The target was a two-component transcriptional regulator of the LytTR family from Cytophagales, possibly a single domain of it.

Target sequence: MKEERILIVEDDVNIAENIEEILELLGYGNIDIANSANQAVKIIKRYKPDLVFMDIKLKGDKDGIELGEIVHQMVDVPIVFVTSYSDPTIIERAKRINPAGFIVKPFNTNDIHAIVEIVLYNKRMKPASESVVSKAADESPYLVTDAVFIKSYNAFERVPYDNIYYVEANGNMVTIFTKAKNYTIRKSMKDMEDKLPPSMFLRVQKSFIVQLNQIESFNTRDITLKTGDVVQVGRQYYNSFLAKLNTITES

Starting nanobody, numbered sequentially along the chain: EVQLVESGGGLVQPGGSLRLSCAASGFTLSNRFMAWFRQAPGKEREGVSGIDNRDGSTYYADSVKGRFTISSDNAKNTVYLQMNSLRPEDTAVYYCARLEGGGFGELSEEFAYYWGKGTLVTVSS

Predicted structure:
Amino acid sequence: MKEERILIVEDDVNIAENIEEILELLGYGNIDIANSANQAVKIIKRYKPDLVFMDIKLKGDKDGIELGEIVHQMVDVPIVFVTSYSDPTIIERAKRINPAGFIVKPFNTNDIHAIVEIVLYNKRMKPASESVVSKAADESPYLVTDAVFIKSYNAFERVPYDNIYYVEANGNMVTIFTKAKNYTIRKSMKDMEDKLPPSMFLRVQKSFIVQLNQIESFNTRDITLKTGDVVQVGRQYYNSFLAKLNTITES
Amino acid sequence: EVQLVESGGGLVQPGGSLRLSCAASGFTLSNRFMAWFRQAPGKEREGVSGIDNRDGSTYYADSVKGRFTISSDNAKNTVYLQMNSLRPEDTAVYYCARLEGGGFGELSEEFAYYWGKGTLVTVSS
């Protein structure tokens, strides 16, 4: 039985039971359910959960987004929002509190499994230091500036920029290689280049974007990442790439 | 589906004993706070006993301390209430409940999300 404590904040009995049942099948036995914001706060005061599933729509004076703000003042815990709709205005509002992810109802076992695995993995790997992304964040139109949300099945999964190694294009698909898992999505390299902060990411070949902080070594042809992966540098990209790095060399 | 089914109620003489059972389905008892409540005729429902399966802690209302013992058999997914030295004032319908987030000595209905249908205990000459 896994030791992580999980809180489900959901006033719909059927949805709460569905999430609980899936979590038990995955081996989590320390599960509590709160059916209101007030109950959630009382439970959190008694113990700190390792993960909170939080329905955005809750009965009462406070919705799940407002509750999420209160919870972050009390404890440092990853929150996964559960929502009935992909309403852009609600999702944009929820992003501002820096959740660990989103799940859209209706969901299945795979949706819960994937998000739990990634969120708990990222919790264990989260560095204490502030992200380099903070400087680029001052120009960003988004309030969440240390991460990107990537749609995976019925969820938007939070991927910190520090966890991304590189992006590779294959046809009209790109694969984002990260510490937790890899994401393959239909998007162009130009769109990816525009989406990722240029202070941390640089296109080094027509088919590759690298995370600059993940570079171990390089020469005129190859970049070696901290993972041991080798990415080729395009001839027309090398001078721009070299200019972005503080190097010490002989004359 | 979460279900709680009580059994073991009946008629017993003062000073006698009964053992109530609460069979749980749709969840495992491990790491759950389970409780017994009772409602005597014309009275409000009150907490009787609780067990926190996270650490094995047990809780008792003052009126039943020393006479009642709560236990849990996780292999059978069943909670028990051993009731000894029964008194006429113990006559009530006894309900099994699962309490969310509780366990610090609180036998409050506020966190009782799931209930059984109850089993009647009558203590009479």

All structures and binding outcomes described here were computed, and none rests on an experimental measurement.

Versus the starting design, the mutant changing CDR2 arginine 54 to tyrosine was predicted to be a much weaker binder. Arg54 had formed a salt bridge with Asp32 on a target strand, despite lying near the target's like-charged Arg5. The mutant could not be placed reliably, suggesting that the ion pair, which tyrosine cannot form, outweighed that repulsion.

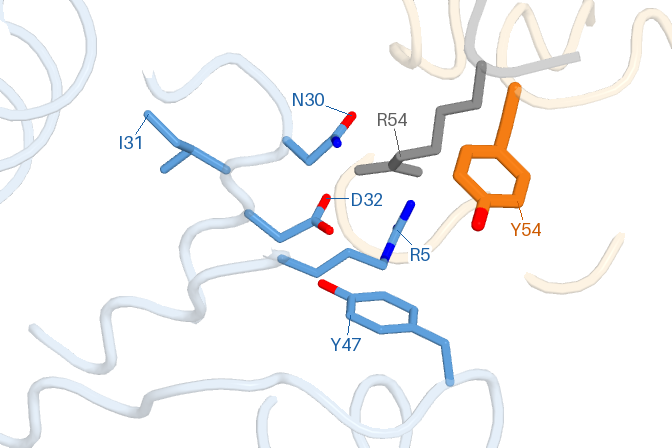
Arginine 54 to tyrosine near target Arg5, Asn30 and Asp32, with the old side chain gray, the new one orange and target residues blue. Only one of the repeated predictions is pictured each time, with dashes for its possible hydrogen bonds; the text follows the consensus of the predictions, so the two can differ.

Binding under the substitution of serine 108 to aspartate, in CDR3, was predicted to improve. Neither side chain made a lasting contact, although the binder's Glu110 gained packing against target Gln39. Added negative charge may have suited the target helix bearing Lys42 and Arg46, but no direct interaction showed this. The mutant became the incumbent.

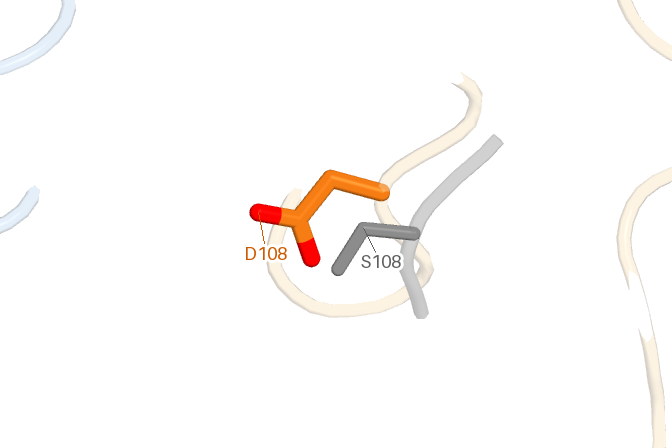
Serine 108 to aspartate, with no target residue near enough to draw.

The mutant changing CDR1 phenylalanine 33 to tyrosine was kept as the new incumbent, being predicted to bind better. Neither ring engaged the target consistently, so the contacts left the benefit of the hydroxyl unexplained.

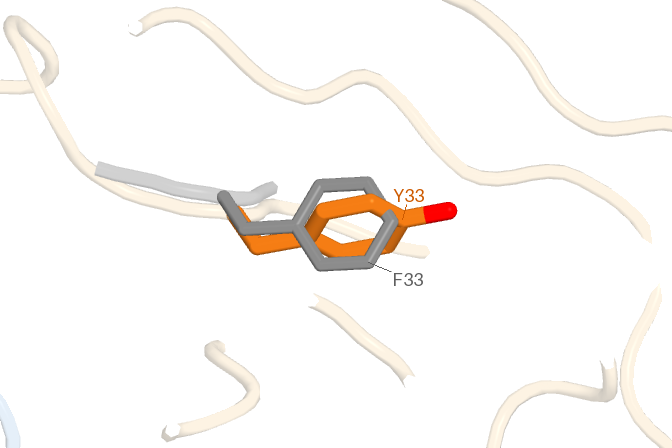
Phenylalanine 33 to tyrosine, with no target residue within drawing range.

Changing phenylalanine 27 to leucine, also in CDR1, appeared in the predictions to hurt binding severely. Phe27 had only grazed target Glu20 and Glu24, and leucine held no contact. Hydrogen bonds from binder Arg54 to target Asn30 and from binder Tyr113 to target Asn35 also disappeared. These distant losses suggested that the ring supported the shape of the binding loops.

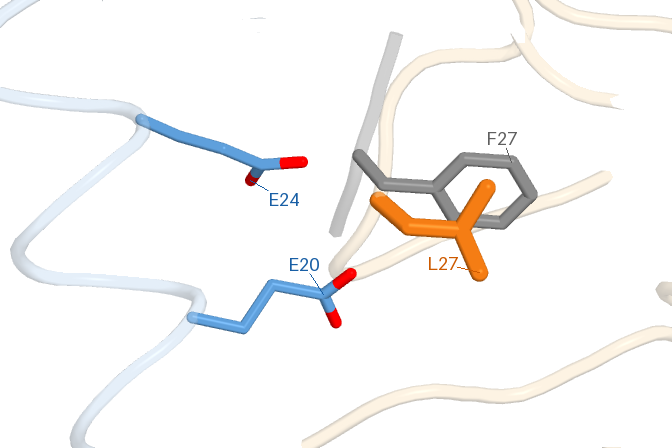
Phenylalanine 27 to leucine beside target Glu20 and Glu24.

Against the incumbent, the mutant changing CDR3 glutamate 100 to tyrosine was expected to be by far the weaker binder. Glu100 had packed against target Ile33 and hydrogen-bonded to its backbone, while lying close to the acidic Asp32. Tyrosine removed that charge conflict but gave no dependable binding mode, perhaps because the loop, as it then stood, could not accommodate the ring.

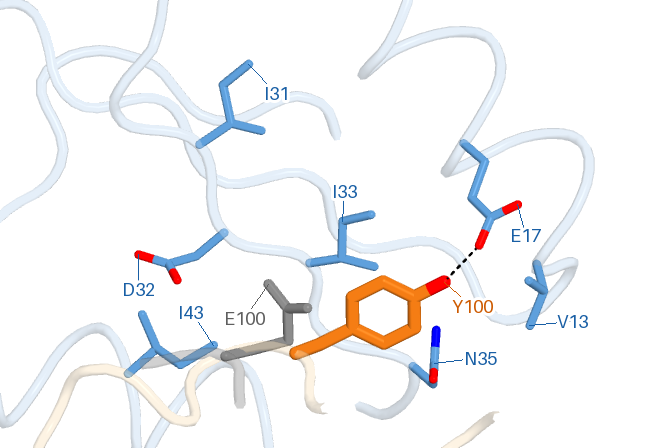
Glutamate 100 to tyrosine among target residues including Glu17, Asp32, Ile33 and Asn35.

With CDR3 glycine 101 changed to phenylalanine, predicted binding was impaired. The ring traded the glycine's backbone hydrogen bonds to target Asp32 and Arg46 for packing against Asp32, Ile43, Arg46 and Tyr47. However, binder Glu100 now lay near target Glu17 and Glu20, binder Arg98 switched its salt bridge from Glu20 to Glu17, and contacts with target Asn30 were lost. The ring seemed to fit at the expense of its neighbours.

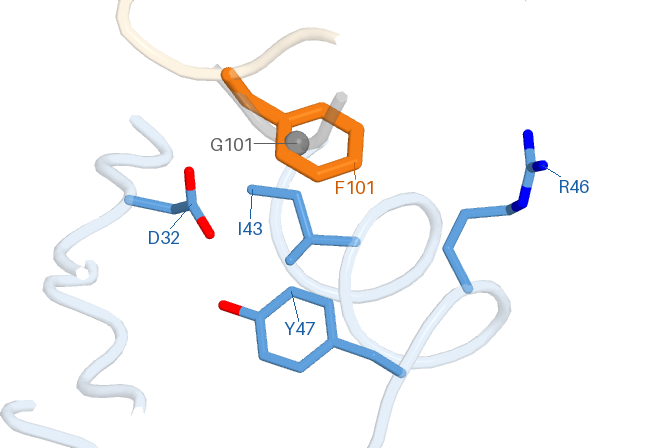
Glycine 101 to phenylalanine with target Asp32, Ile43, Arg46 and Tyr47.

The mutant changing CDR3 glycine 103 to alanine was dropped, with much worse computed binding. Gly103 had no persistent target contact, yet adding a methyl group left the complex without a credible arrangement. The loop may have needed a backbone conformation accessible mainly to glycine.

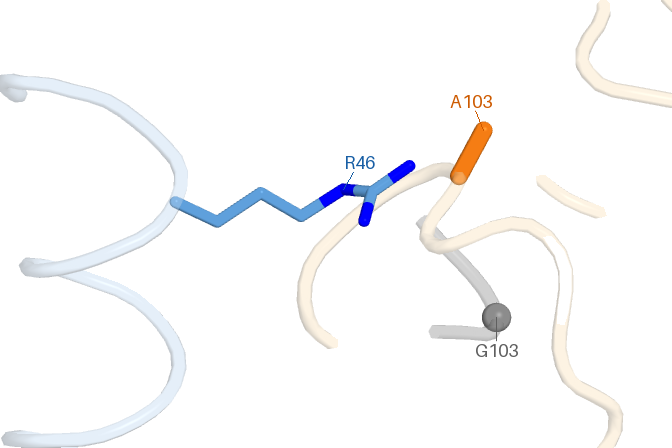
Glycine 103 to alanine near target Arg46, with the mutant overlaid on the incumbent's pose.

Changing glycine 101 to aspartate looked highly damaging to predicted binding. No reliable pose remained to replace the one in which the glycine backbone bonded to target Asp32 and Arg46. A carboxylate beside Asp32 and the nonpolar Ile43 would plausibly suffer both repulsion and costly burial.

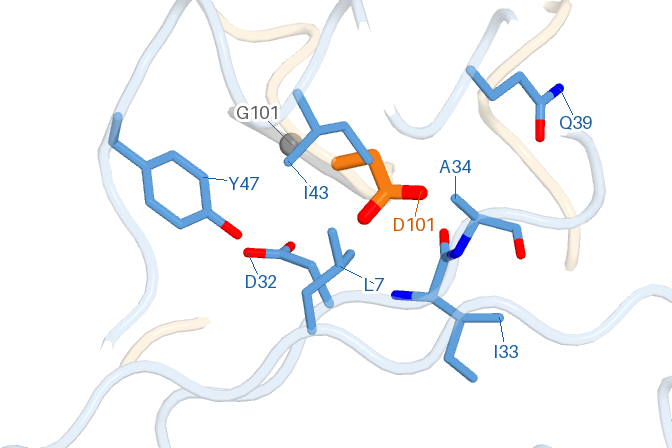
Glycine 101 to aspartate overlaid on the incumbent's pose, near target Asp32, Ile43 and Tyr47.

Relative to the incumbent, a mutant combining phenylalanine 27 to tyrosine, arginine 32 to leucine and glycine 101 to threonine was predicted to be far weaker. Its placement was uncertain. Leucine could not reproduce the salt bridges from CDR1 Arg32 to Glu20 and Glu24 on a target helix, but the other substitutions also altered sensitive positions, so the cause could not be isolated.

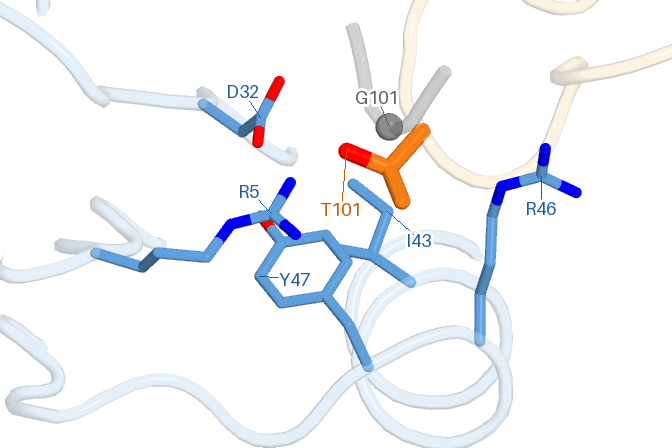
Glycine 101 to threonine overlaid on the incumbent's pose, near target Asp32, Ile43, Arg46 and Tyr47.

Binding under arginine 32 to lysine, glutamate 100 to tyrosine and glycine 101 to phenylalanine together was predicted to improve, and this mutant became the incumbent. The pose shifted. Lys32 kept the salt bridge to target Glu24 but not that to Glu20. Tyr100 hydrogen-bonded to target Glu17, packed against Glu17, Ile33 and Asn35, and paired backbone to backbone with Ile33. Phe101 again lay against target Asp32, Ile43, Arg46 and Tyr47. Binder Phe104 gained packing with target Tyr47, and binder Asp108 a salt bridge with target Lys42, while contacts with target Asn30 and between binder Tyr113 and target Ile33 were lost.

Each aromatic substitution had been unfavourable alone. Tyr100 may have relieved the acid repulsion that accompanied Phe101, while Phe101 helped seat the loop, although the contribution of Lys32 was not separated.

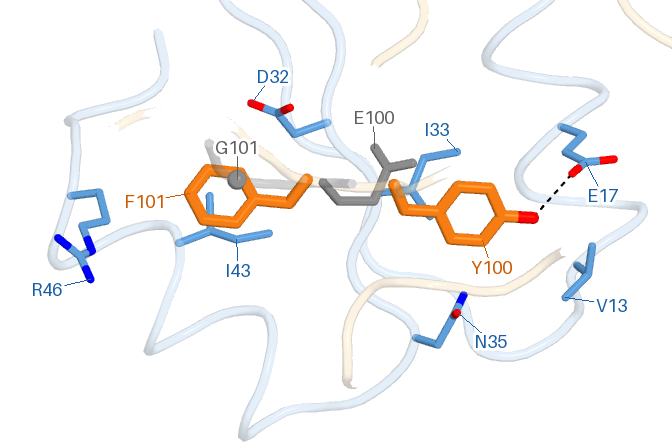
Glutamate 100 to tyrosine and glycine 101 to phenylalanine with target Glu17, Asp32, Ile33, Ile43 and Arg46.

The CDR3 mutant carrying phenylalanine 101 to valine, glutamate 109 to proline and phenylalanine 111 to tyrosine was discarded, as it was predicted to bind much worse. No trustworthy complex emerged. Valine offered less surface than Phe101, proline constrained a position without stable target contacts, and tyrosine added a hydroxyl where Phe111 had rested on target Gln39, Lys42 and Ile43. Any of these could have been responsible.

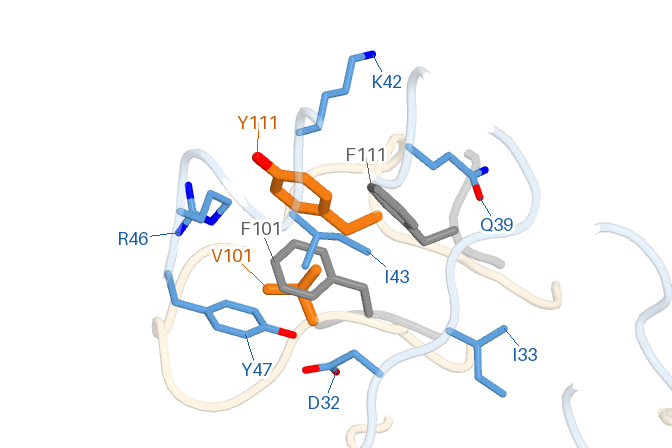
Phenylalanine 101 to valine and phenylalanine 111 to tyrosine near target Gln39, Lys42, Ile43 and Tyr47.

Combining asparagine 31 to glycine, tyrosine 100 to leucine and aspartate 108 to serine appeared to reduce modelled binding sharply. CDR1 position 31 lost its packing against target Gly29, and position 108 its salt bridge with target Lys42. Leu100 kept the backbone pairing and packed against target Val13 and Ile33, but no longer reached Glu17 or Asn35. Binder Phe101 also left target Arg46. The added nonpolar contact with Val13, shared by binder Tyr114, apparently did not offset these combined losses.

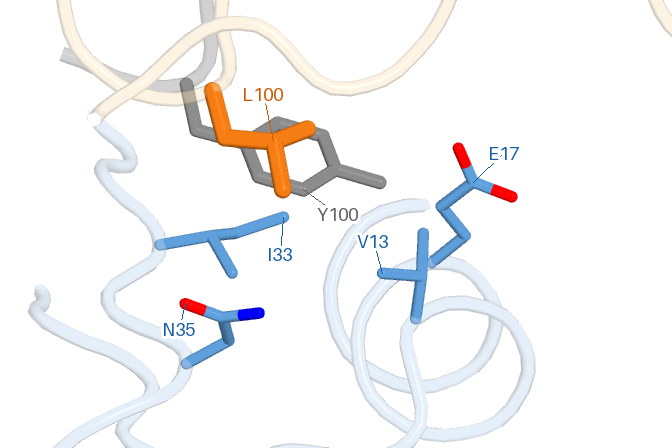
Tyrosine 100 to leucine with target Val13, Glu17, Ile33 and Asn35.

Compared with the incumbent, the mutant changing CDR3 glutamate 106 to methionine was computed to be a much weaker binder. Glu106 had formed a salt bridge with target Arg46, whereas methionine found no regular partner. The bridges from binder Arg54 to target Asp32 and binder Asp108 to target Lys42 also broke. Binder Phe104 moved from target Tyr47 to Lys42, and binder Tyr33 gained a hydrogen bond to target Asp32. The acid therefore seemed to anchor the loop.

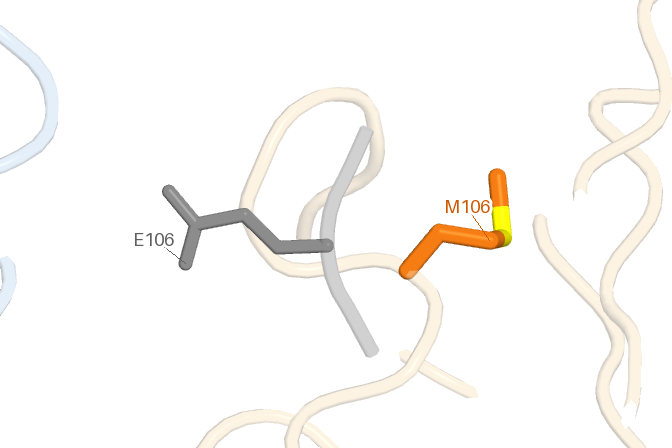
Glutamate 106 to methionine, with the incumbent overlaid on the mutant's pose and no target residue near enough to draw.

With arginine 98 to lysine, phenylalanine 101 to arginine and phenylalanine 104 to leucine, all in CDR3, predicted binding was greatly impaired. The pose moved, and Lys98 paired with target Glu17 instead of Glu20. Arg101 bonded to target Asn30 and Asp32 but gave up the packing against Ile43, Arg46 and Tyr47, while Leu104 lost hold of Arg46 and Tyr47. Binder Arg54 switched from target Asp32 to Glu24, which binder Lys32 released. New polar contacts seemed a poor exchange for the aromatic packing, although no substitution was tested alone.

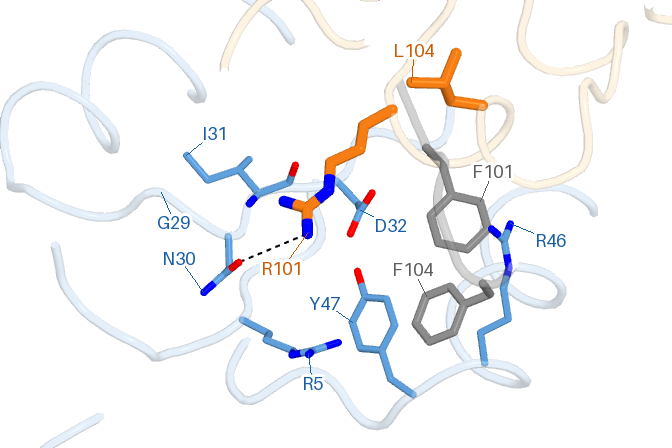
Phenylalanine 101 to arginine and phenylalanine 104 to leucine near target Asn30, Asp32, Arg46 and Tyr47.

The best design overall carried Lys32, Tyr33, Tyr100, Phe101 and Asp108. It was predicted to bind far better than the starting nanobody, through a confidently modelled interface.

Final sequence: EVQLVESGGGLVQPGGSLRLSCAASGFTLSNKYMAWFRQAPGKEREGVSGIDNRDGSTYYADSVKGRFTISSDNAKNTVYLQMNSLRPEDTAVYYCARLYFGGFGELDEEFAYYWGKGTLVTVSS

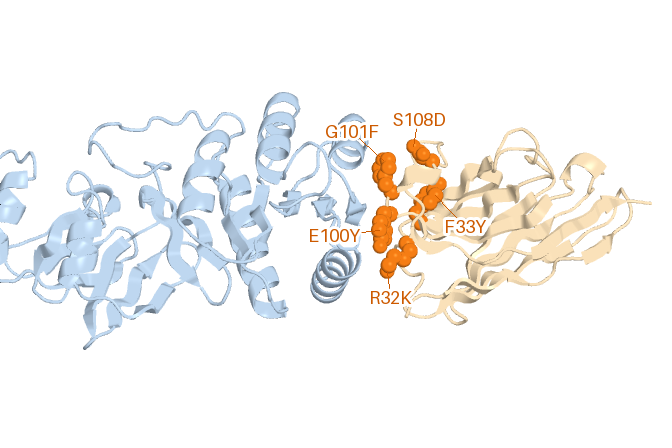
The final complex, with the target pale blue, the binder pale orange and side chains differing from the start as orange spheres.

The predictions favoured an aromatic CDR3 flanked by complementary charges. Binder Tyr100 spanned target Glu17 and Ile33, Phe101 and Phe104 covered the patch around target Arg46 and Tyr47, and Phe111 lay against target Gln39, Lys42 and Ile43. Binder Tyr113 and Tyr114 met target Val13 and Glu17, respectively. Basic side chains at binder positions 32, 54 and 98 matched target Glu24, Asp32 and Glu20, while acids at 106, 108 and 110 matched target Arg46 and Lys42. Binder Phe27, Tyr33 and Gly103 were preferred despite little direct contact.

The predictions argued against an acid at binder position 101, removal of the charge at 54 or 106, and designs that shrank the interface aromatics. The rings at 100 and 101 were favoured only when introduced together, alongside Lys32, so a substitution that fared poorly alone could still be useful in combination.